# Side-chain preferences of a nanobody modelled against a Bradyrhizobium ArsR family regulator

The surface covered by the nanobody was largely helical, a stretch of leucine, isoleucine and aromatic side chains interspersed with a few charged residues. It belonged to a DNA-binding transcriptional regulator of the ArsR family from Bradyrhizobium.

Target sequence: MVDTDIFKALADPTRRKVFEKLAGGSLNASALRDGLEISQPAMSQHLAVLRAAGLVREQRQGRFVNYEVDPDGIASIGTWLARYRAYWPKRIEALSDLLKDMDQ

Starting nanobody: EVQLVESGGGLVQPGRSLTLSCAASGFPLLIAISGWYRQAPGKQRELVAAILVRKTKYADSVKGRFTISRDNAKNSIYLQMNSLRPEDTALYYCAALAILDIDELYWGQGTQVTVSS

The two are predicted to dock like this:
């Protein structure tokens, strides 16, 4: 199970912002740092944690490395959410109908 | 500020088609469970279609006629509505639930679809 890895990977607010920026489009590490005010080593570590959790992947184009959200990682988040849907507020139950198909 | 803006509604004859669009700003729909709800006068709002990544779900009443899709580059979802029937008449809402924060449910203002002879 990758539940713990995903939870840990997204517990850090900065790492969530990195993930959300990549959800808007593929970026290299330099472009990703824009607006986040973190060092290159810190960004590299955030990306390593996100990659290890299966949430982002590298896309190499020659010598250049871009990062993008891994669609399988998003599906894994959906599976994780489906496991805990009994704790969800009733107001979102209708949107959560999709997750029933992903869980079972 | 997160905004969802629907468009594409209108008055059409039964059997015709419409495409609804929902453009999001301030939040990427790739990491949301998003979809379409509708509400007819005097009825409760009901789910029409939802999408997460490549997974989709449809209400039984629209299966085979409606198709939901997402365009990540435009940060938009669409509802292709074919073979429209008078009972599809409703105010259609775009909705998105952030998968990282389940208290972040966003709604659009709605776009009216009227199917009438």
């Amino acid at each position: 199970m990758v539940d713990t890895d995903i939870f840990k990977a997204l517990a850090d607010p900065t790492r969530r912002k990195v993930f959300e920026k990549l959800a808007g489009g593929s970026l290299n590490a330099s472009a990703l740092r824009d607006g986040l005010e973190i060092s290159q080593p810190a960004m590299s570590q955030h990306l390593a944690v996100l990659r290890a959790a299966g949430l982002v992947r590298e896309q190499r184009q020659g010598r250049f490395v871009n990062y993008e959200v891994d669609p399988d990682g998003i599906a894994s988040i959906g599976t994780w959410l489906a496991r805990y849907r009994a704790y969800w507020p009733k107001r979102i139950e209708a949107l959560s109908d999709l997750l029933k198909d992903m869980d079972q | 500020e997160v905004q969802l803006v629907e468009s594409g509604g209108g008055l059409v004859q039964p059997g015709r088609s419409l495409t609804l669009s929902c453009a999001a700003s301030g939040f990427p729909l790739l990491i949301a469970i998003s979809g379409w709800y509708r509400q007819a006068p005097g009825k409760q709002r009901e789910l029409v279609a939802a999408i997460l990544v490549r997974k989709t779900k449809y209400a039984d009443s629209v299966k085979g006629r409606f198709t939901i899709s997402r365009d990540n580059a435009k940060n938009s979802i669409y509802l292709q509505m074919n073979s429209l029937r008078p009972e599809d008449t409703a105010l259609y809402y775009c909705a998105a639930l952030a998968i990282l924060d389940i208290d972040e449910l966003y709604w659009g203002q709605g776009t009216q679809v009227t199917v009438s002879s």

All structures and binding changes described here were predicted by computation, not measured in the lab. Residues are numbered sequentially along each chain, not by an antibody scheme, and CDR1 to CDR3 are the nanobody's binding loops. Each round compared one mutation with the parent sequence, the best design up to that point.

## Round 1: L52F

The binder's L52, in CDR2, rested against target M102. In our computational screen, L52F was predicted to strengthen binding, and it was carried forward. The phenylalanine kept M102 and also reached target I74, G78, L98 and L99, while binder K57 formed a salt bridge with target D97. The ring probably filled a hydrophobic space between helices that leucine had left partly empty.

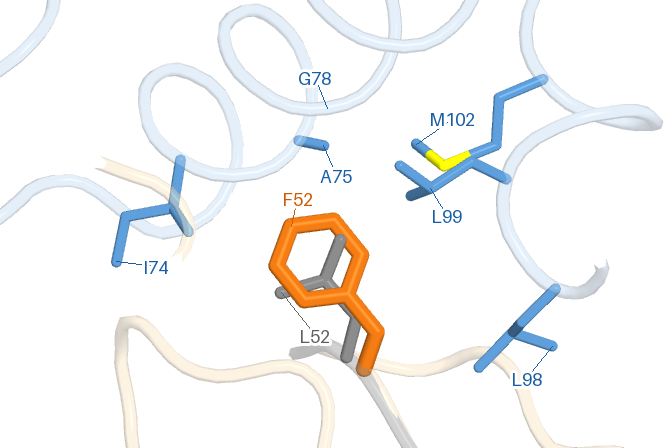
L52F, with the old side chain in gray, the new one in orange, and target I74, G78, L98, L99 and M102 in blue. Throughout, dashed lines are the polar contacts of just the one model drawn; a bond that most other predictions lack is treated as absent in the text.

## Round 2: I51V

The neighbouring I51 only grazed target L98. Should the binder carry I51V, the prediction ran, its affinity would hold about steady, so the parent sequence stood. Valine made the same marginal contact, suggesting that the missing carbon had contributed little.

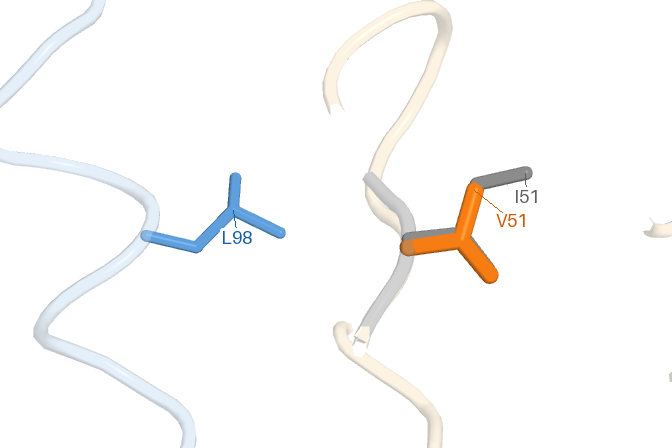
I51V beside target L98.

## Round 3: I99T

In CDR3, I99 lay against target I77 and L81. The computed call on I99T was far worse, and isoleucine was kept. The variant could not be placed reliably on the target. Threonine is smaller and brings a hydroxyl, which would plausibly be costly to bury against two side chains unable to hydrogen bond with it.

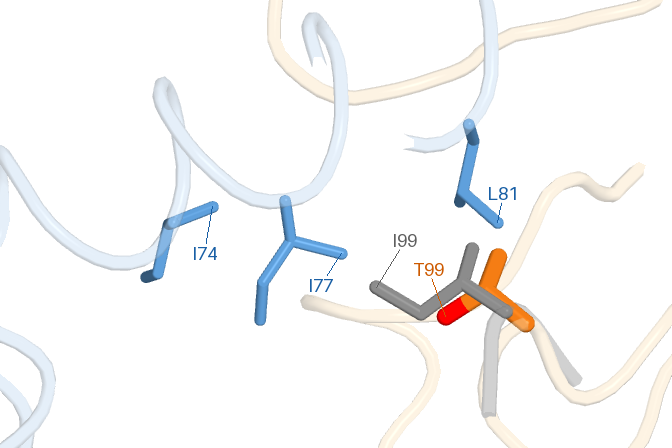
I99T with target I74, I77 and L81.

## Round 4: L30Y

In the parent sequence, L30 of CDR1 contacted target V69 and I74. Our screen predicted that L30Y would weaken binding greatly, and the mutation was dropped. No dependable binding geometry emerged, so contacts offered no explanation, although a large, rigid ring may have been hard to accommodate.

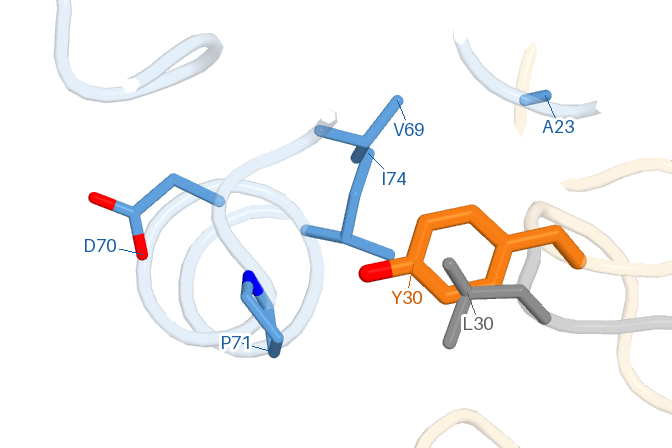
L30Y with target A23, V69, P71 and I74.

## Round 5: F52V

Binder F52 spanned target I74, G78, L98, L99 and M102. Should the binder carry F52V, its affinity was expected to fall sharply, so phenylalanine stayed. The modelled complex was too uncertain to interpret, but valine was probably too short to bridge the helices as the ring had.

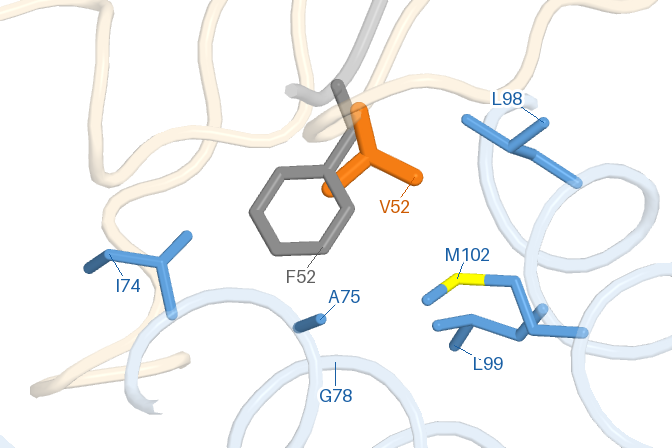
F52V among target I74, G78, L98, L99 and M102.

## Round 6: L30R

Arginine replaced binder L30, which had made nonpolar contacts with target V69 and I74. For L30R the predicted call was better, and it entered the parent sequence. R30 still touched V69 and added a hydrogen bond to the backbone of target A23. Elsewhere, binder V53 gained target P71 and A75, and binder I102 gained target L81. Arginine's flexible stem seemingly preserved some packing while delivering a polar tip to the backbone.

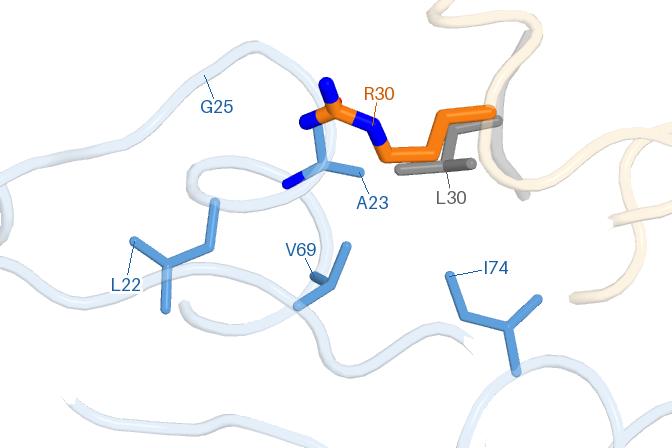
L30R with target A23, V69 and I74.

## Round 7: L97V

L97, near the start of CDR3, leaned on target I92. In the screen, L97V was predicted to strengthen binding, and it was adopted. Valine retained I92, while binder I102 reached target P89 and binder L105 reached target R91. Since position 97 gained no partner itself, the shorter side chain may have helped by letting the rest of the loop settle against the target.

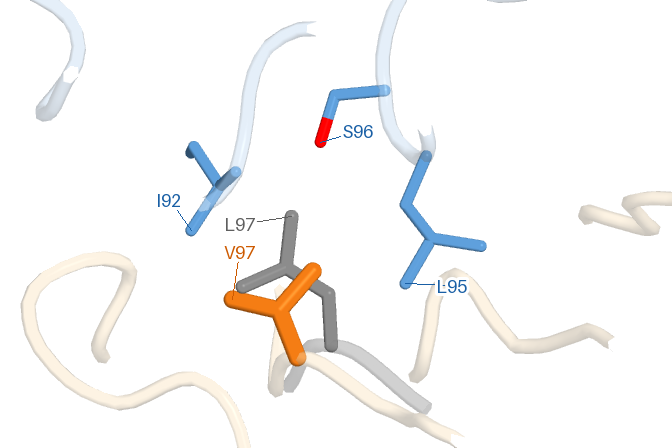
L97V with target I92, L95 and S96.

## Round 8: L105G

Late in CDR3, L105 lay along target R91. Were the binder to carry L105G, its predicted affinity would drop steeply, and leucine was therefore retained. Glycine scarcely reached target R91 or I92, and among other shifts the salt bridge from binder K57 to target D97 disappeared. Removing the side chain likely cost packing and loosened the loop.

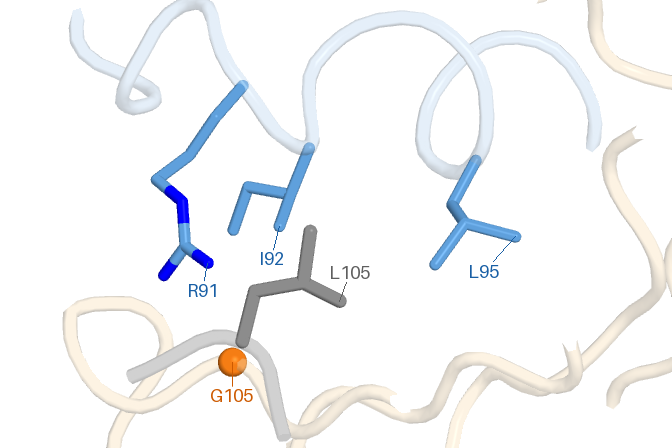
L105G with target R91, I92 and L95.

## Round 9: S34G

S34 in CDR1 made only glancing contact with target L95. The computed call for S34G was no real difference, and serine remained. Glycine was equally peripheral. Binder K55 gained a hydrogen bond to the backbone of target D101, while binder P28 and F52 lost target G24 and A75, respectively. These shifts may have offset one another or mattered little.

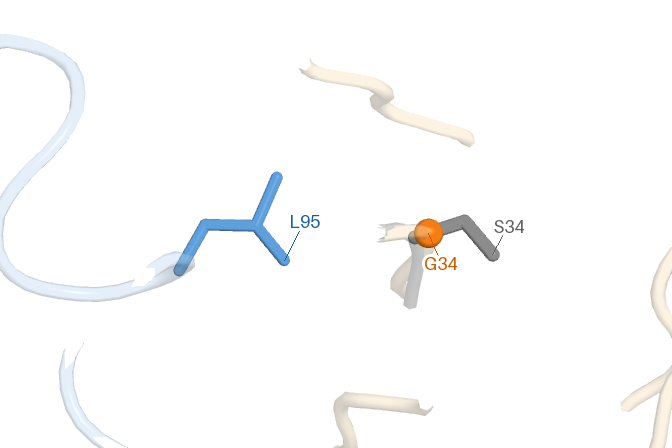
S34G beside target L95.

## Round 10: R30Y

Binder R30 touched target A23 and V69 and hydrogen bonded to the A23 backbone. In our computational screen, R30Y was predicted to weaken binding severely, and it was rejected. Tyrosine contacted target V69 and I74 but made no such bond, and binder Y37 lost its own bond to the backbone of target L95. Because tyrosine had also ranked far below leucine, ring shape probably mattered alongside the missing bond.

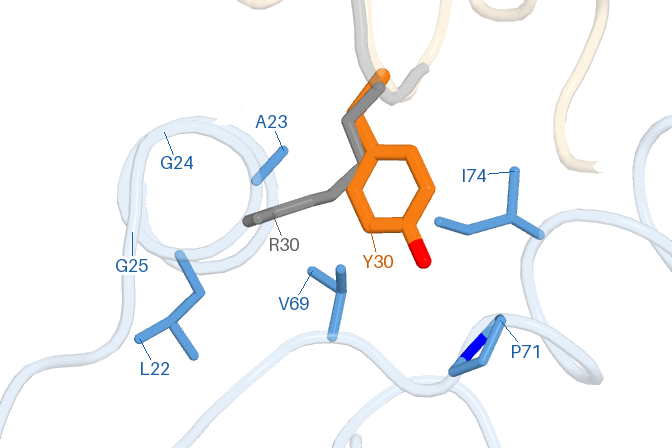
R30Y with target A23, V69, P71 and I74.

## Round 11: L105W

Tryptophan took the place of binder L105, whose partner was target R91. Should the binder carry L105W, its affinity was predicted to fall greatly, leaving the parent sequence unchanged. The variant had no trustworthy placement on the target. Taken with the glycine result, this suggested that the site needed a side chain of intermediate size.

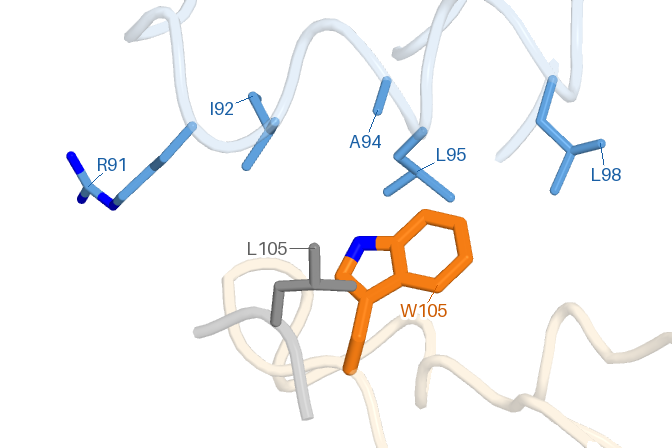
L105W with target R91, I92, A94 and L95.

## Round 12: R30F

Phenylalanine replaced binder R30, which met target V69 and bonded to the backbone of target A23. On R30F, the modelled call was far worse, and arginine stayed. The ring touched target V69, P71 and I74 but left A23, and binder F52 and V53 both lost target A75. With phenylalanine faring as tyrosine had, the difficulty appeared to lie in the ring and not the hydroxyl.

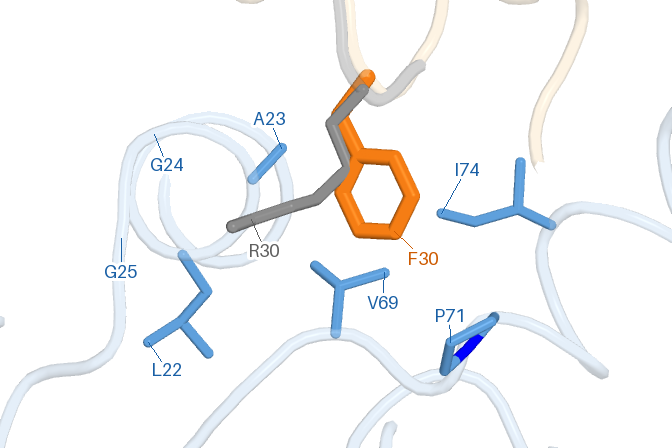
R30F with target A23, V69, P71 and I74.

## Round 13: L100F

L100 in CDR3 sat against target F19, E20 and I77. The screen predicted weaker binding for L100F, which was not kept. Phenylalanine held F19 and I77 and exchanged E20 for target L10, while binder F52 lost target A75. These contacts did not clearly explain the decline, though the larger ring may have nudged the binder out of position.

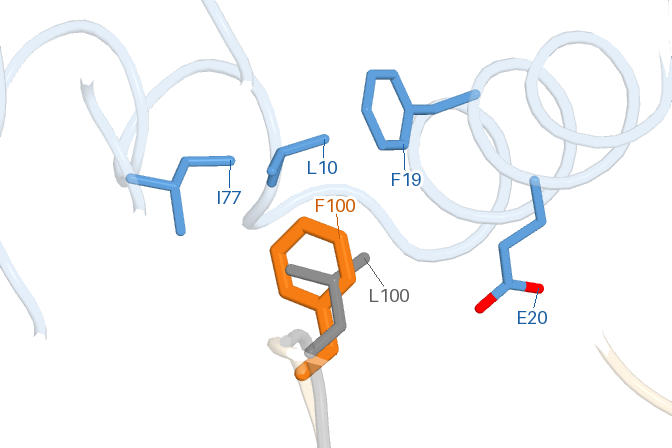
L100F with target L10, F19, E20 and I77.

## Round 14: L105V

This mutation put valine where binder L105 met target R91. If the binder carried L105V, its computed affinity would fall markedly, so leucine was again retained. Valine only brushed R91, and binder P28, I33 and L47 lost target G24, S96 and L95, respectively. Hydrophobicity alone was apparently insufficient without leucine's reach.

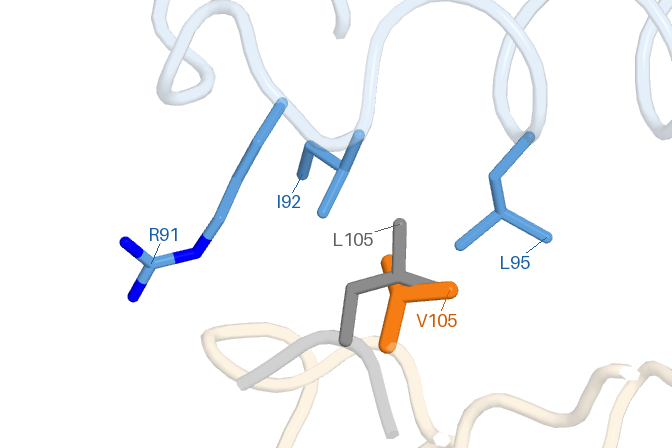
L105V with target R91, I92 and L95.

## Round 15: F52I

By this round, binder F52 touched target I74, A75, G78, L98, L99 and M102. The predicted call on F52I was far worse, and it was discarded. No reliable arrangement of the complex was obtained. Isoleucine, like valine, branches next to the backbone and lacks a broad face, which probably suited it poorly to this wide pocket.

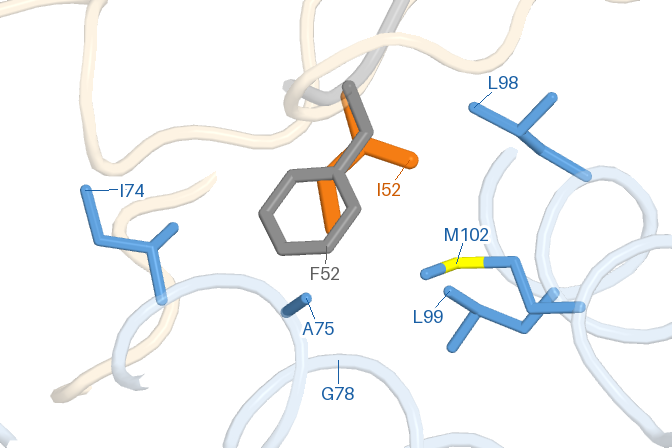
F52I among target I74, A75, G78, L98, L99 and M102.

## Round 16: D103G

D103 in CDR3 used its backbone to hydrogen bond with target R91. In our screen, D103G was predicted to weaken binding, and aspartate was kept. The bond survived, but binder L100 lost target I77 and binder I102 lost target P89. Aspartate may have steadied the loop or offered a favorable charge near R91, although no salt bridge was modelled.

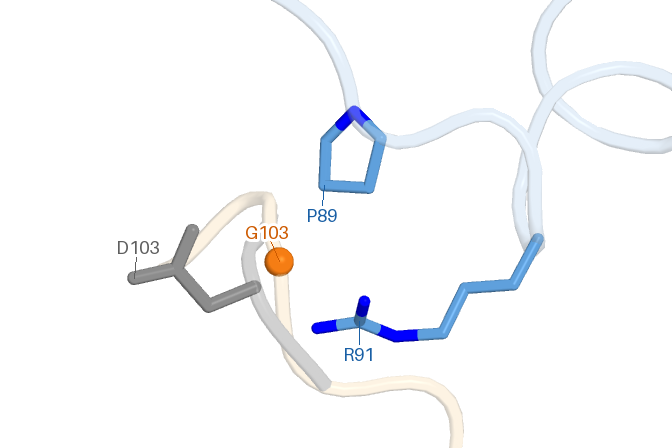
D103G with target P89 and R91.

## Round 17: G35W

G35, at the end of CDR1, hardly touched target L95. Should the binder carry G35W, its affinity was expected to decline steeply, so glycine remained. Tryptophan reached target L95 and L98, but binder P28, I33 and Y37 lost target G24, S96 and A94, respectively. Its bulk probably acted as a wedge, gaining local contact at the expense of the wider fit.

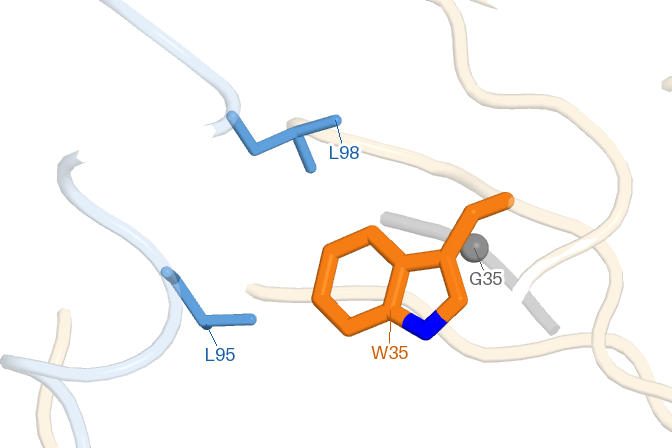
G35W with target L95 and L98.

## Round 18: D103L

Leucine replaced binder D103, whose main chain bonded to target R91. For D103L the computed call was worse, and the parent sequence stood. Leucine kept the bond and added contact with target P89, yet binder Y37 lost its hydrogen bond to the target L95 backbone. As both glycine and leucine fell short, aspartate's charge or its influence on loop shape seemed to matter.

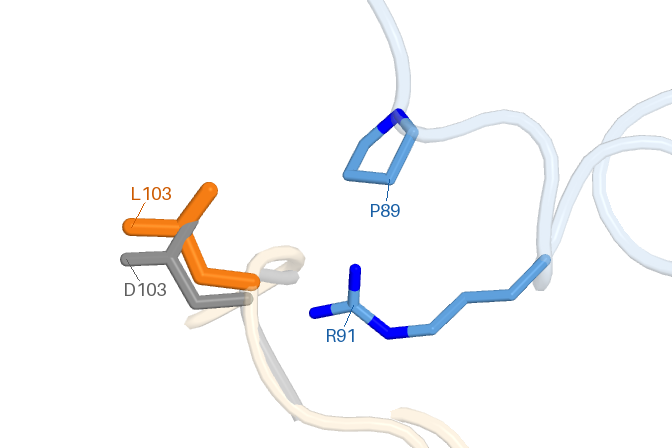
D103L with target P89 and R91.

## Round 19: I33F

I33 in CDR1 nestled against target L95, S96 and L99. In our computational screen, I33F was predicted to weaken binding, and it was set aside. Phenylalanine kept L99 and reached target W88 but gave up L95 and S96, and the salt bridge between binder K57 and target D97 was lost. The compact isoleucine likely followed this helix more closely.

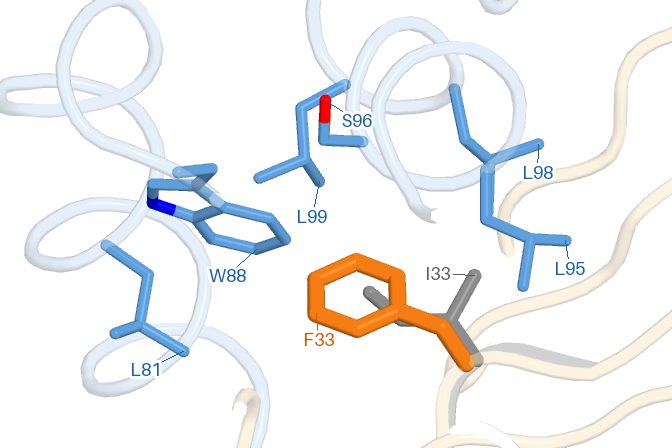
I33F with target W88, L95, S96 and L99.

## The L30R/F52 background and L97V: the L30R/L52F/L97V design

The best design overall carried L30R/L52F/L97V. It was predicted to bind far better than the starting nanobody, with moderate confidence in its modelled interface.

Final sequence: EVQLVESGGGLVQPGRSLTLSCAASGFPLRIAISGWYRQAPGKQRELVAAIFVRKTKYADSVKGRFTISRDNAKNSIYLQMNSLRPEDTALYYCAAVAILDIDELYWGQGTQVTVSS

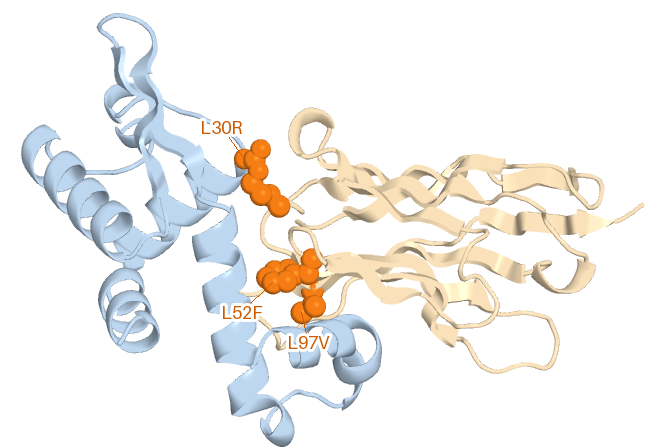
The whole final complex, with the target in pale blue, the binder in pale orange and the side chains of L30R/L52F/L97V as orange spheres.

The predictions favored a hydrophobic interface with side chains closely matched in size to each site. Binder position 52 did best with phenylalanine, which joined the target helix bearing I74 to that bearing L98 and M102. Position 30 did best with arginine, which could both lie against target V69 and bond to the backbone of target A23. In CDR3, the preferred residues were aliphatic: V97 on target I92, I99 on target I77 and L81, L100 on target F19, and L105 on target R91. Aspartate was favored at 103, as were isoleucine at 33 and glycine at 35 beside target L95. Binder I31, Y37, K57 and I102 also contributed contacts but were never varied, whereas positions 34 and 51 tolerated smaller residues without benefit.

The predictions disfavored aromatic rings at binder positions 30, 33, 35, 100 and 105, valine or isoleucine at 52, the polar threonine at 99, shorter side chains at 105, and glycine or leucine at 103. Of the positions where a ring was introduced, only 52 rewarded it, apparently because the target had room to fill there.